Side-chain replacements in a minibinder against a TMTC2-like protein

The starting design was a 93-residue minibinder that laid two helices against Protein O-mannosyl-transferase TMTC2-like from Clupeocephala. The target sequence may cover only one domain of that protein. Nothing was measured at the bench, so all structures and binding outcomes here are predictions.

Target sequence: MAQKAAELDSSESDVLFSAAHMLRQASLNEAVERYYGKAADLRPDHPAALMNLGVILHLNGKLKEAESNYLRVLQLKPDLITQSNLHKLWNVMQKQGLRASGT

Starting design: SSPRERRLQRELAEDEILEAAFGREAAARKREIEKFGAKVGRLEASGPASPAALADAKRRHFEAELLHSAYMVLHNNHRASRKEVERQLREVS

This is the structural model for those sequences.
């Protein structure tokens, strides 16, 4: 109990709690994206960290950045879930004129 | 406690919070998938007296599926991380 309480300060706990609350409200903010960005910076070749950041970027509408993260995940660990997410992302980008038709 | 143990305790606390939060969000979106999927079925079976109502139900259904998929990815990755962190903490205790 004491070790767990000592591992997070109130500011960090507030960010994590806010992240869950904001996602529940179907709203995302820069703090959630910053949290996952820092996690990916600390583990730049970790597929799960990159995938988490990619999903958050995707939900925030930062489609080019999300694409970069998904492609990096596939370089490190090919998997069908990431490929499916990337195809969904490409469809959205195509509708917005950010990607050519037929990819 | 060691610096490694403190780092692992921090990661554990973060994973526990986020695993639970994204799990709840995924469950909520699953209920919406069921709700709007049933509504689409009802509107299609009775013929669309209101095309706008059918289009809205289909949009809400699609949005729920997208969010459910995203929250499930986040939930599962934090769960896997929590299990690995717990394993490593057993090694240092």
């Amino acid at each position: 109990m004491a070790q767990k309480a000592a591992e997070l300060d109130s500011s960090e706990s507030d960010v994590l709690f806010s992240a869950a609350h904001m996602l529940r409200q179907a709203s995302l903010n820069e703090a959630v994206e910053r949290y996952y960005g820092k996690a990916a910076d600390l583990r730049p070749d970790h597929p799960a960290a990159l995938m988490n950041l990619g999903v958050i970027l995707h939900l925030n509408g930062k489609l080019k950045e999300a694409e970069s993260n998904y492609l990096r995940v596939l370089q490190l660990k090919p998997d069908l879930i990431t490929q499916s997410n990337l195809h969904k992302l490409w469809n959205v980008m195509q509708k917005q004129g950010l990607r050519a038709s037929g990819t | 406690s060691s610096p490694r143990e403190r780092r692992l305790q921090r990661e554990l606390a973060e994973d526990e919070i986020l695993e639970a939060a994204f799990g709840r969000e995924a469950a909520a979106r699953k209920r919406e998938i069921e709700k709007f999927g049933a509504k689409v079925g009802r509107l299609e079976a009775s013929g669309p007296a209101s095309p706008a109502a059918l289009a809205d139900a289909k949009r809400r259904h699609f949005e729920a599926e997208l969010l459910h998929s995203a929250y499930m990815v986040l939930h599962n990755n934090h769960r896997a991380s929590r299990k690995e962190v717990e394993r490593q903490l057993r090694e240092v205790s």

Binder helix 1 ran along the early part of the target, with salt bridges from R10 to target E12 and from E25 to target R24, and mostly hydrophobic contacts in between. On helix 2, A70, V73 and L74 covered target M51, N52, V55 and L59, while N77 and H78 hydrogen-bonded to target N52 and Y36, respectively. Every step made replacements in the best binder so far, called the reference.

Step 1. A13M+A21I+L74Y enlarged three side chains. A13 had rested on target L8, A21 on target A20, and L74 on target N52 and V55. In silico, the combination sharply lowered affinity for the target. No reliable pose was obtained. The added bulk may have crowded the interface, but no single replacement could be blamed.

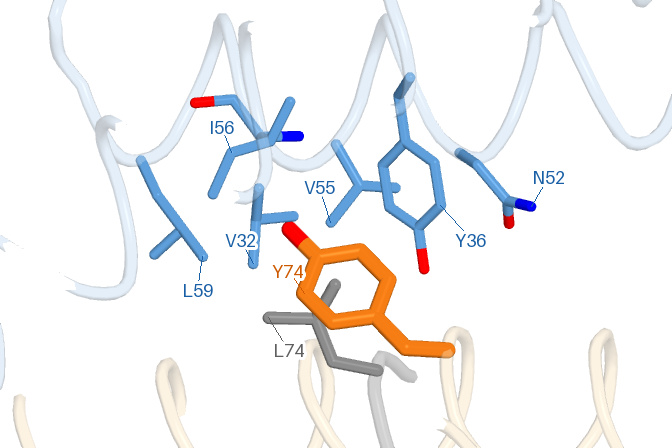
L74Y is shown near target Y36, N52 and V55, with the old side chain gray, the new one orange and target residues blue. The close-ups each come from a single predicted structure, whose polar contacts are dashed; the text counts only contacts that most of the models share.

Step 2. R10E+A70P reversed the charge paired with target E12 and put proline where alanine had touched target L59. The mutant's predicted binding was greatly diminished, and it could not be placed with confidence. Charge repulsion and a proline-induced distortion of helix 2 were both plausible causes.

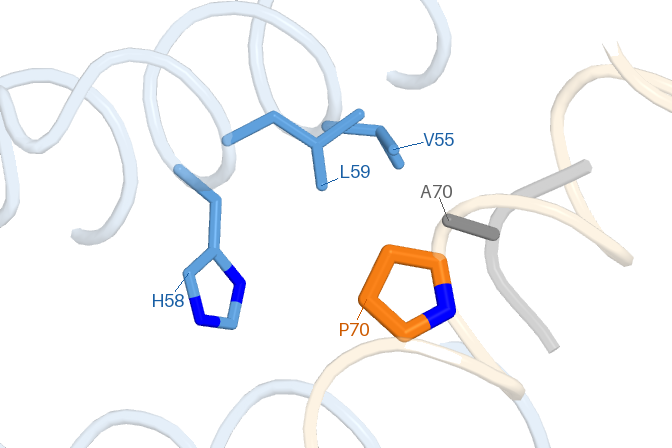
A70P is shown beside target V55, H58 and L59.

Step 3. Q9N+Y71T shortened Q9, which grazed target E7, and Y71, which lay against target L23. This mutant was expected to bind far less avidly than the reference. Its position on the target was uncertain. Losing the aromatic ring for a residue less suited to a helix may have contributed, though the two effects were not separated.

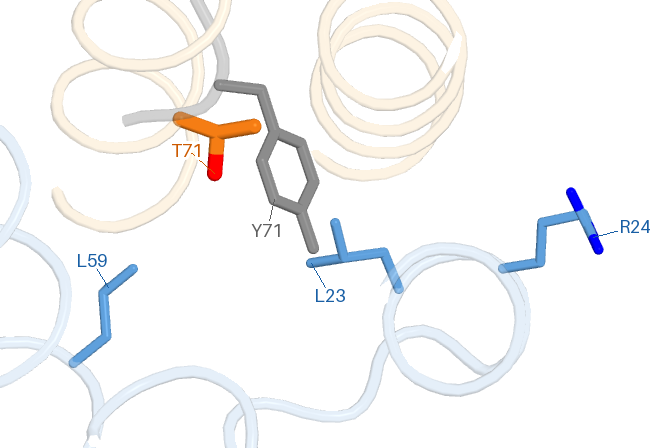
Y71T appears with target L23, R24 and L59.

Step 4. Q9D placed an acid where glutamine had only brushed target E7. By computation, it left affinity about unchanged, and the starting design remained the reference. D9 sat against target E7 despite their like charges, which suggested that this peripheral contact mattered little.

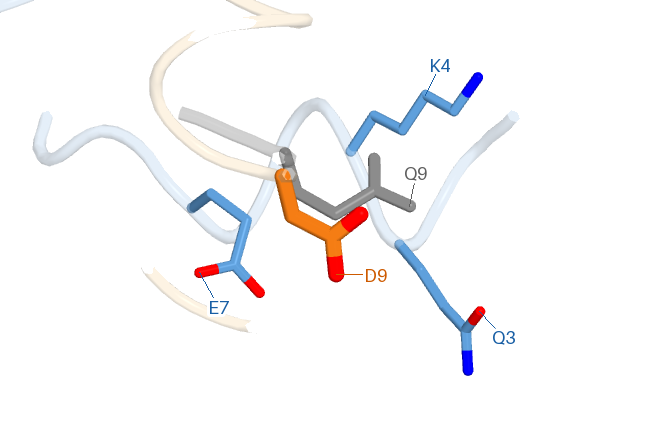
Q9D is drawn near target Q3, K4 and E7.

Step 5. E25K+A70L reversed the charge that had bridged to target R24 and enlarged the alanine on target L59. Modelled binding was greatly enhanced, and the mutant became the reference. The pose shifted, with L70 spanning target V55, H58 and L59. Binder K25 and A21 now met target L23, and L66 reached target K88. Leucine probably filled a hydrophobic patch that alanine had left partly open, although its contribution was not isolated.

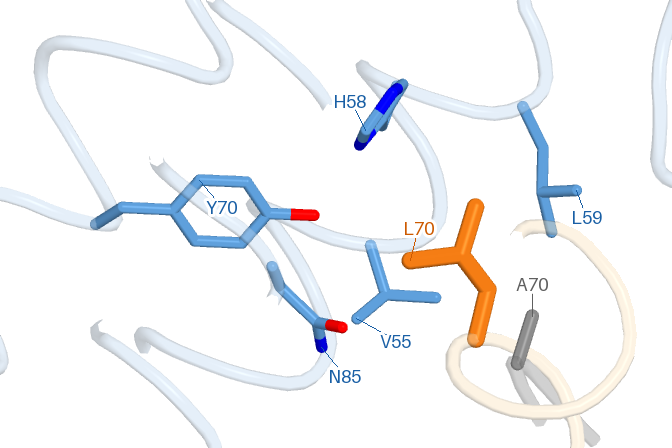
A70L is shown with target V55, H58, L59, Y70 and N85.

Step 6. N77Y put an aromatic ring in place of the amide that touched and hydrogen-bonded to target N52. The mutant was predicted to bind much less avidly than the reference. No dependable pose emerged. Tyrosine was probably too long to keep that hydrogen bond without pushing the surfaces apart.

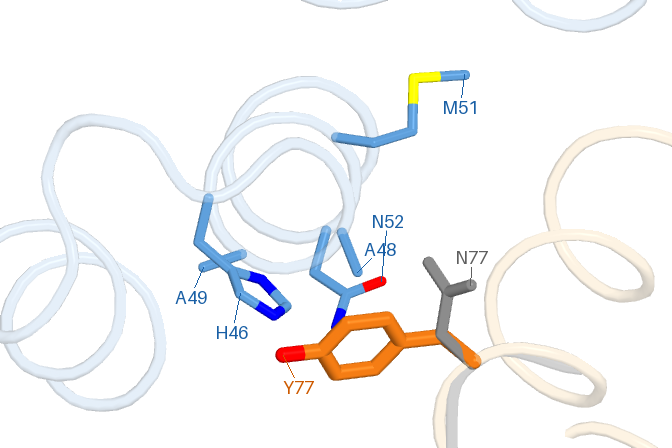
N77Y is laid onto the earlier design's pose, near target A48, M51 and N52.

Step 7. K25E+A28W+L67K restored glutamate at binder position 25, where lysine had touched target L23. A28 had no lasting contact, and L67 only skimmed target L59. In silico, the set raised affinity, and it was carried forward as the reference. The pose moved again. W28 lay on target F17 and H21, E25 hydrogen-bonded to target H21, and K67 leaned on target L59. Binder R29 and Y71 gained hydrogen bonds to target Q25, and F22 reached target V32, while A21 and V73 lost their previous partners. The broad indole surface and the new polar network may both have helped.

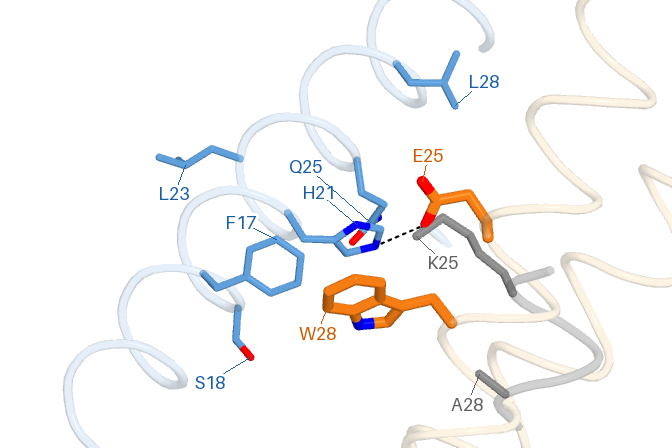
K25E and A28W appear with target F17, H21, L23 and Q25.

Step 8. L74W enlarged the leucine seated among target Y36, N52 and V55. Computed binding was severely diminished, with no trustworthy pose. The site probably had too little room for an indole ring.

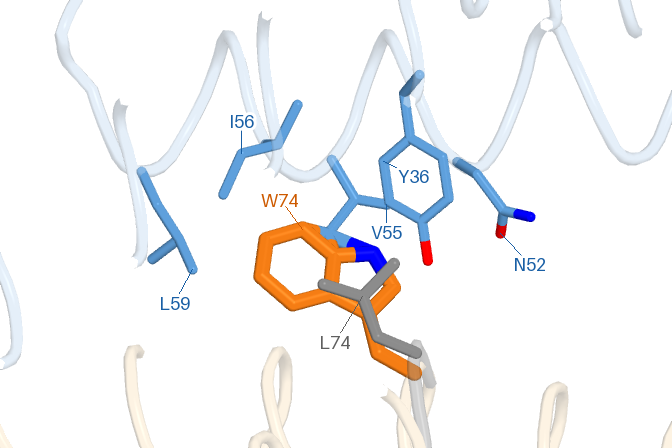
L74W is drawn among target Y36, N52, V55, I56 and L59.

Step 9. W28N+L74G removed the ring on target F17 and H21, along with the side chain on target Y36, N52 and V55. The mutant was expected to hold the target far more weakly than the reference did. It had no well-defined placement. Two packing surfaces had gone at once, and glycine may also have loosened helix 2.

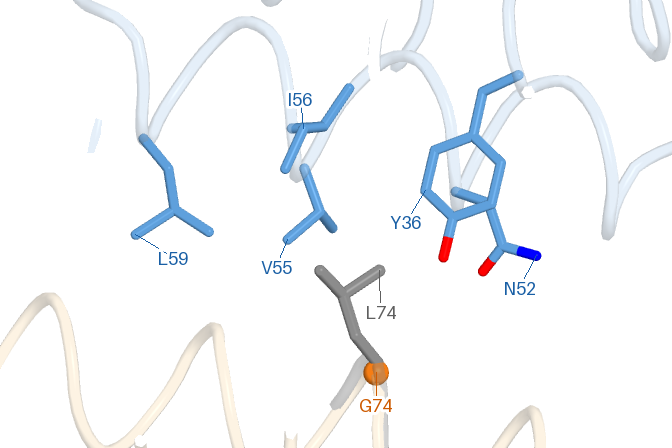
L74G is laid onto the earlier design's pose, beside target Y36, N52 and V55.

Step 10. R29E reversed the charge of a residue hydrogen-bonded to target Q25. The replacement raised predicted affinity, and this variant became the reference. E29 also bonded to target Q25. Binder E25 gained a hydrogen bond to that same glutamine and moved its packing to target L28, while F62 reached target K95. A close approach between binder R7 and target R43, both positive, disappeared. Since position 29 kept its partner, the benefit may have come from these adjustments elsewhere.

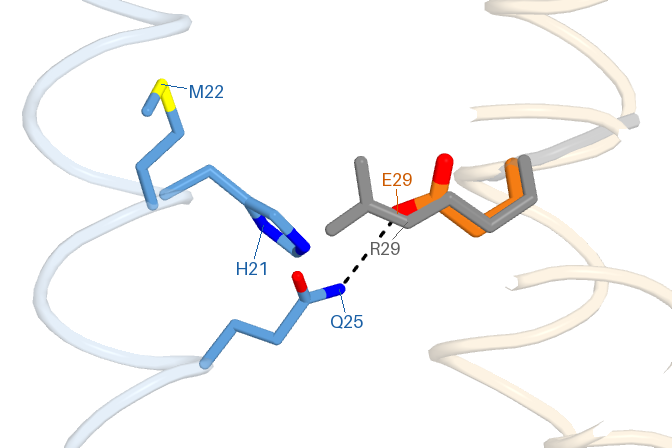
R29E is shown near target H21, M22 and Q25.

Step 11. E14W+S69D+Y71L changed three polar side chains. E14 had hydrogen-bonded to target Y35, S69 had grazed target K88, and Y71 had bonded to target Q25 and N29 while resting on target L59. Modelled binding was diminished. W14 still touched target Y35 and D69 formed a salt bridge with target K88, but L71 kept only target L59. Binder E25 and E29 also lost their bonds to target H21 and Q25, respectively. The new salt bridge apparently could not offset the lost hydrogen bonds.

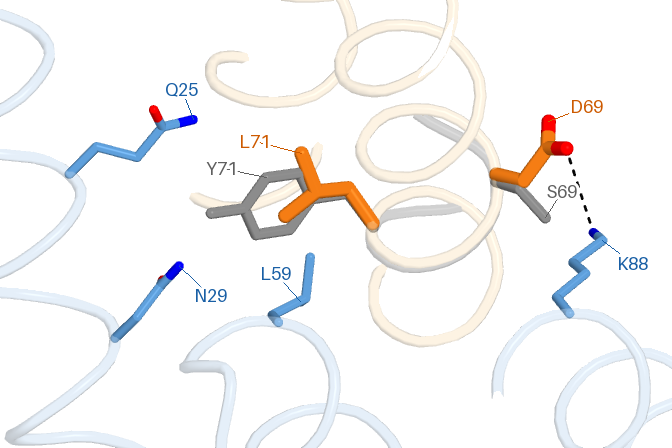
Y71L and S69D appear with target Q25, N29, L59 and K88.

Step 12. E14F+L74Y+N77Q altered the hydrogen-bond partners of target Y35 and N52, plus the leucine on target Y36, N52 and V55. The mutant was predicted to bind far less avidly than the reference. F14 touched target Y35 without a hydrogen bond, and Q77 kept the bond to target N52. Y74 extended to target I56 and L59 and bonded to the target backbone, but binder L18, F22 and H78 lost their packing on target Y35, I56 and Y36, respectively. Tyrosine may have made its extra contacts by wedging its neighbours away.

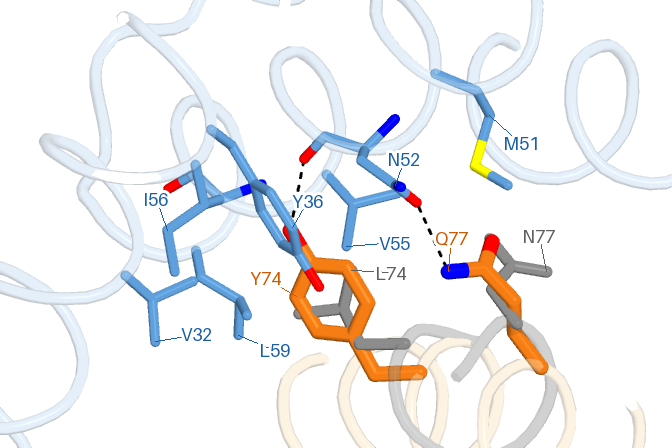
L74Y and N77Q are drawn with target Y36, N52, V55 and I56.

Step 13. E14L+K67L+L70F made the interface more hydrophobic. E14 had hydrogen-bonded to target Y35 and K67 to target Q25, while L70 had covered target V55, H58 and L59. In silico, the set lowered affinity steeply. Both hydrogen bonds were gone, and L67 scarcely reached the target. F70 kept the leucine's partners and added target N85. Binder A21 and F22 gained target L28, but F22 left target I56, and F62 left target V92 and K95. Lost polar bonds, the larger ring or both could have been responsible.

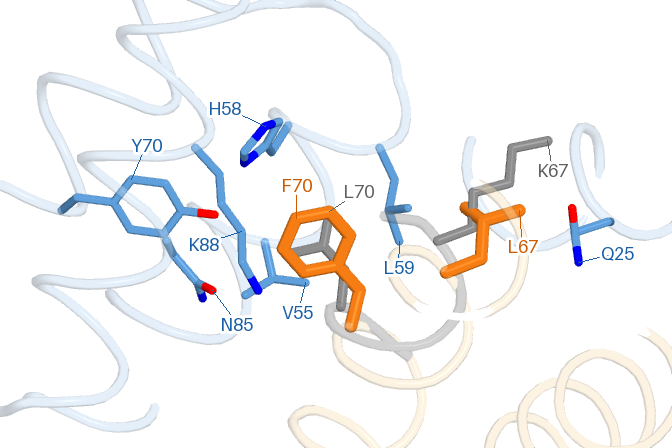
L70F and K67L are shown near target Q25, V55, H58, L59 and N85.

Step 14. F62E put an acid in place of the ring lying on target N91, V92 and K95. Predicted binding was roughly preserved, and the reference stayed as it was. E62 formed a salt bridge with target K95, which seemed to compensate for the lost packing.

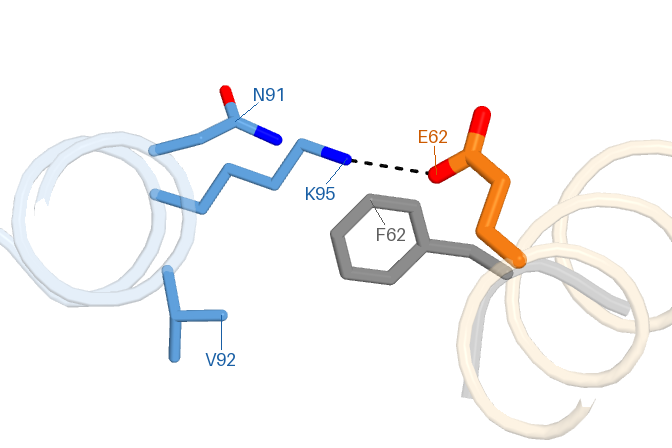
F62E appears beside target N91, V92 and K95.

Step 15. L74S introduced a small polar residue where leucine had met target Y36, N52 and V55. The mutant was computed to bind much less tightly than the reference. S74 made only glancing contact with target V55, so it probably left a largely hydrophobic site unfilled.

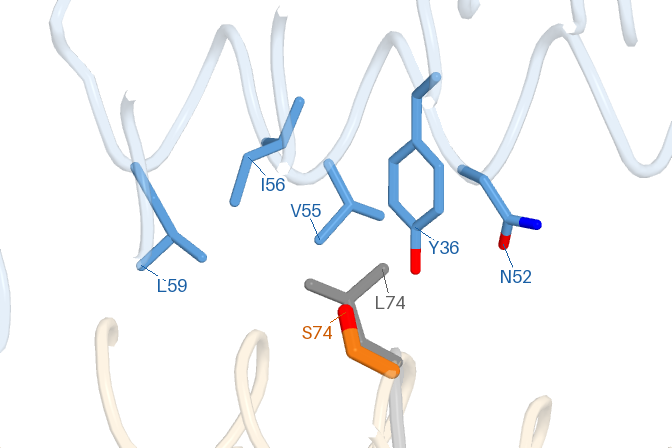
L74S is drawn among target Y36, N52, V55, I56 and L59.

Step 16. V73N exchanged the valine on target I81 for an amide. By computation, affinity was essentially unaltered, and the replacement was not kept. N73 touched target M51 and hydrogen-bonded to target N85, apparently an even trade at a spot offering both polar and nonpolar partners.

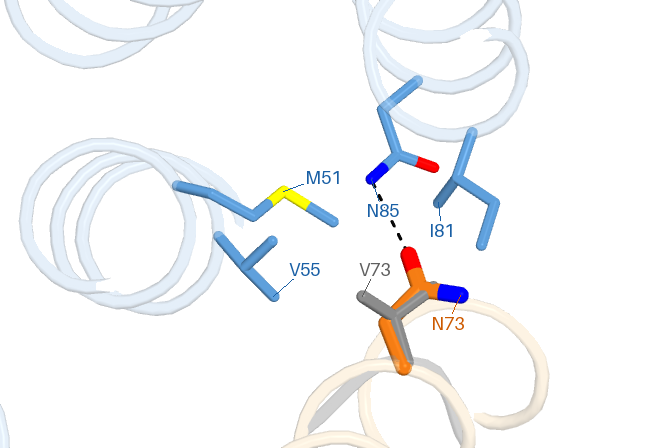
V73N is shown with target M51, V55, I81 and N85.

Step 17. E25R+L70K+L74S changed the acid bonded to target H21 and Q25, along with the two leucines that flanked target V55. Modelled binding was greatly diminished, and no credible pose was found. L74S alone had been very costly, so the effects of the two new positive charges could not be judged.

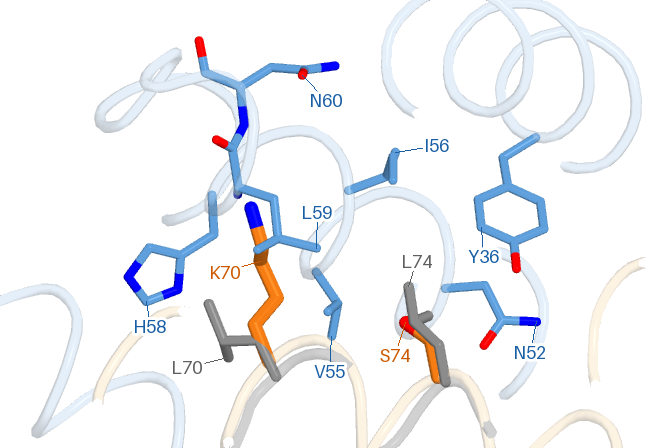
L70K and L74S are laid onto the earlier design's pose, near target Y36, V55, H58 and L59.

Step 18. W28Y+K58E+V92L reduced the ring on target F17, S18 and H21 and changed two binder residues that made no persistent contact. The mutant was expected to bind about as avidly as the reference, which was retained. Y28 touched only target H21, while E58 and L92 stayed off the interface. An aromatic ring on that histidine may have been sufficient.

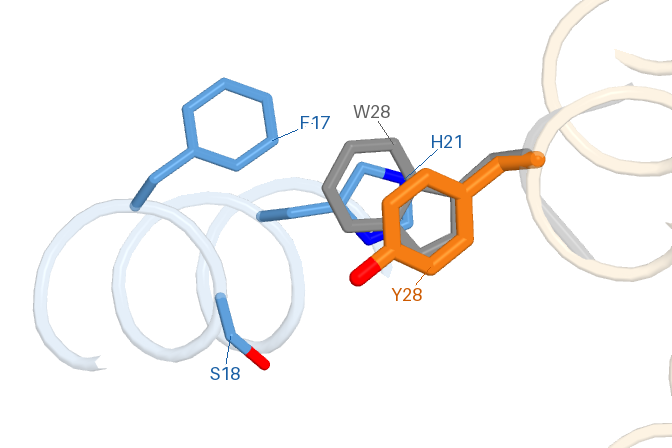
W28Y appears with target F17, S18 and H21.

Step 19. L74W, this time in the reference carrying E29, again replaced the leucine on target Y36, N52 and V55. In silico, it lowered affinity drastically. As in step 8, the binder could not be reliably positioned, consistent with a site too tight for tryptophan.

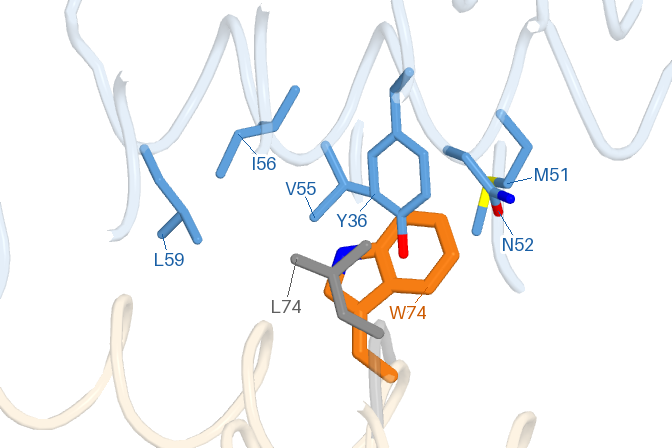
L74W is shown among target Y36, M51, N52, V55 and I56.

The best design overall was the reference from step 10, whose predicted binding was far better than that of the start and whose interface was modelled with confidence. It carried A28W+R29E+L67K+A70L, with position 25 back at its original glutamate.

Final design: SSPRERRLQRELAEDEILEAAFGREAAWEKREIEKFGAKVGRLEASGPASPAALADAKRRHFEAELKHSLYMVLHNNHRASRKEVERQLREVS

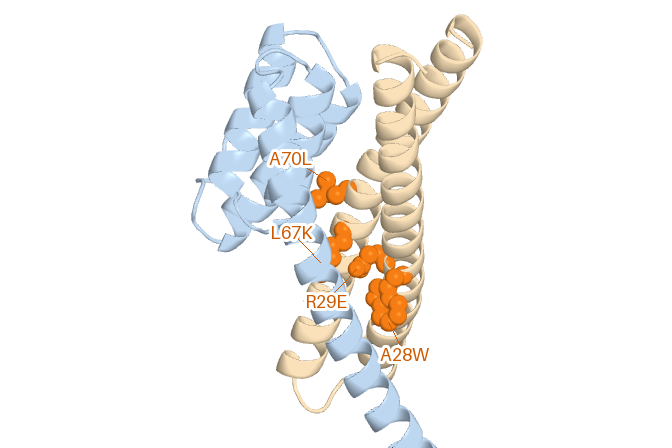
The whole final complex is shown with the target pale blue, the binder pale orange and the side chains that differ from the start as orange spheres.

The predictions favored a binder with leucines at positions 70 and 74, covering target Y36, N52, V55, H58 and L59. Position 74 had the clearest requirement: serine and tryptophan were each very costly alone, and every combination containing tyrosine or glycine there also fared badly. Evidence for L70 came only from combined replacements. Nearby, a compact amide at binder position 77 suited target N52 far better than tyrosine did.

Around this core, the predictions favored an aromatic residue at binder position 28 against target H21, and hydrogen bonds to target Q25 from binder E25, E29, K67 and Y71. Among these, only the preference for glutamate over arginine at 29 was isolated. Binder E14 and H78 supplied further bonds to target Y35 and Y36, while positions 62 and 73 accepted polar residues that found a partner. The changes to avoid were enlarging or shrinking L74, placing a bulky ring at 77, and trading several hydrogen-bonding side chains for hydrophobic ones.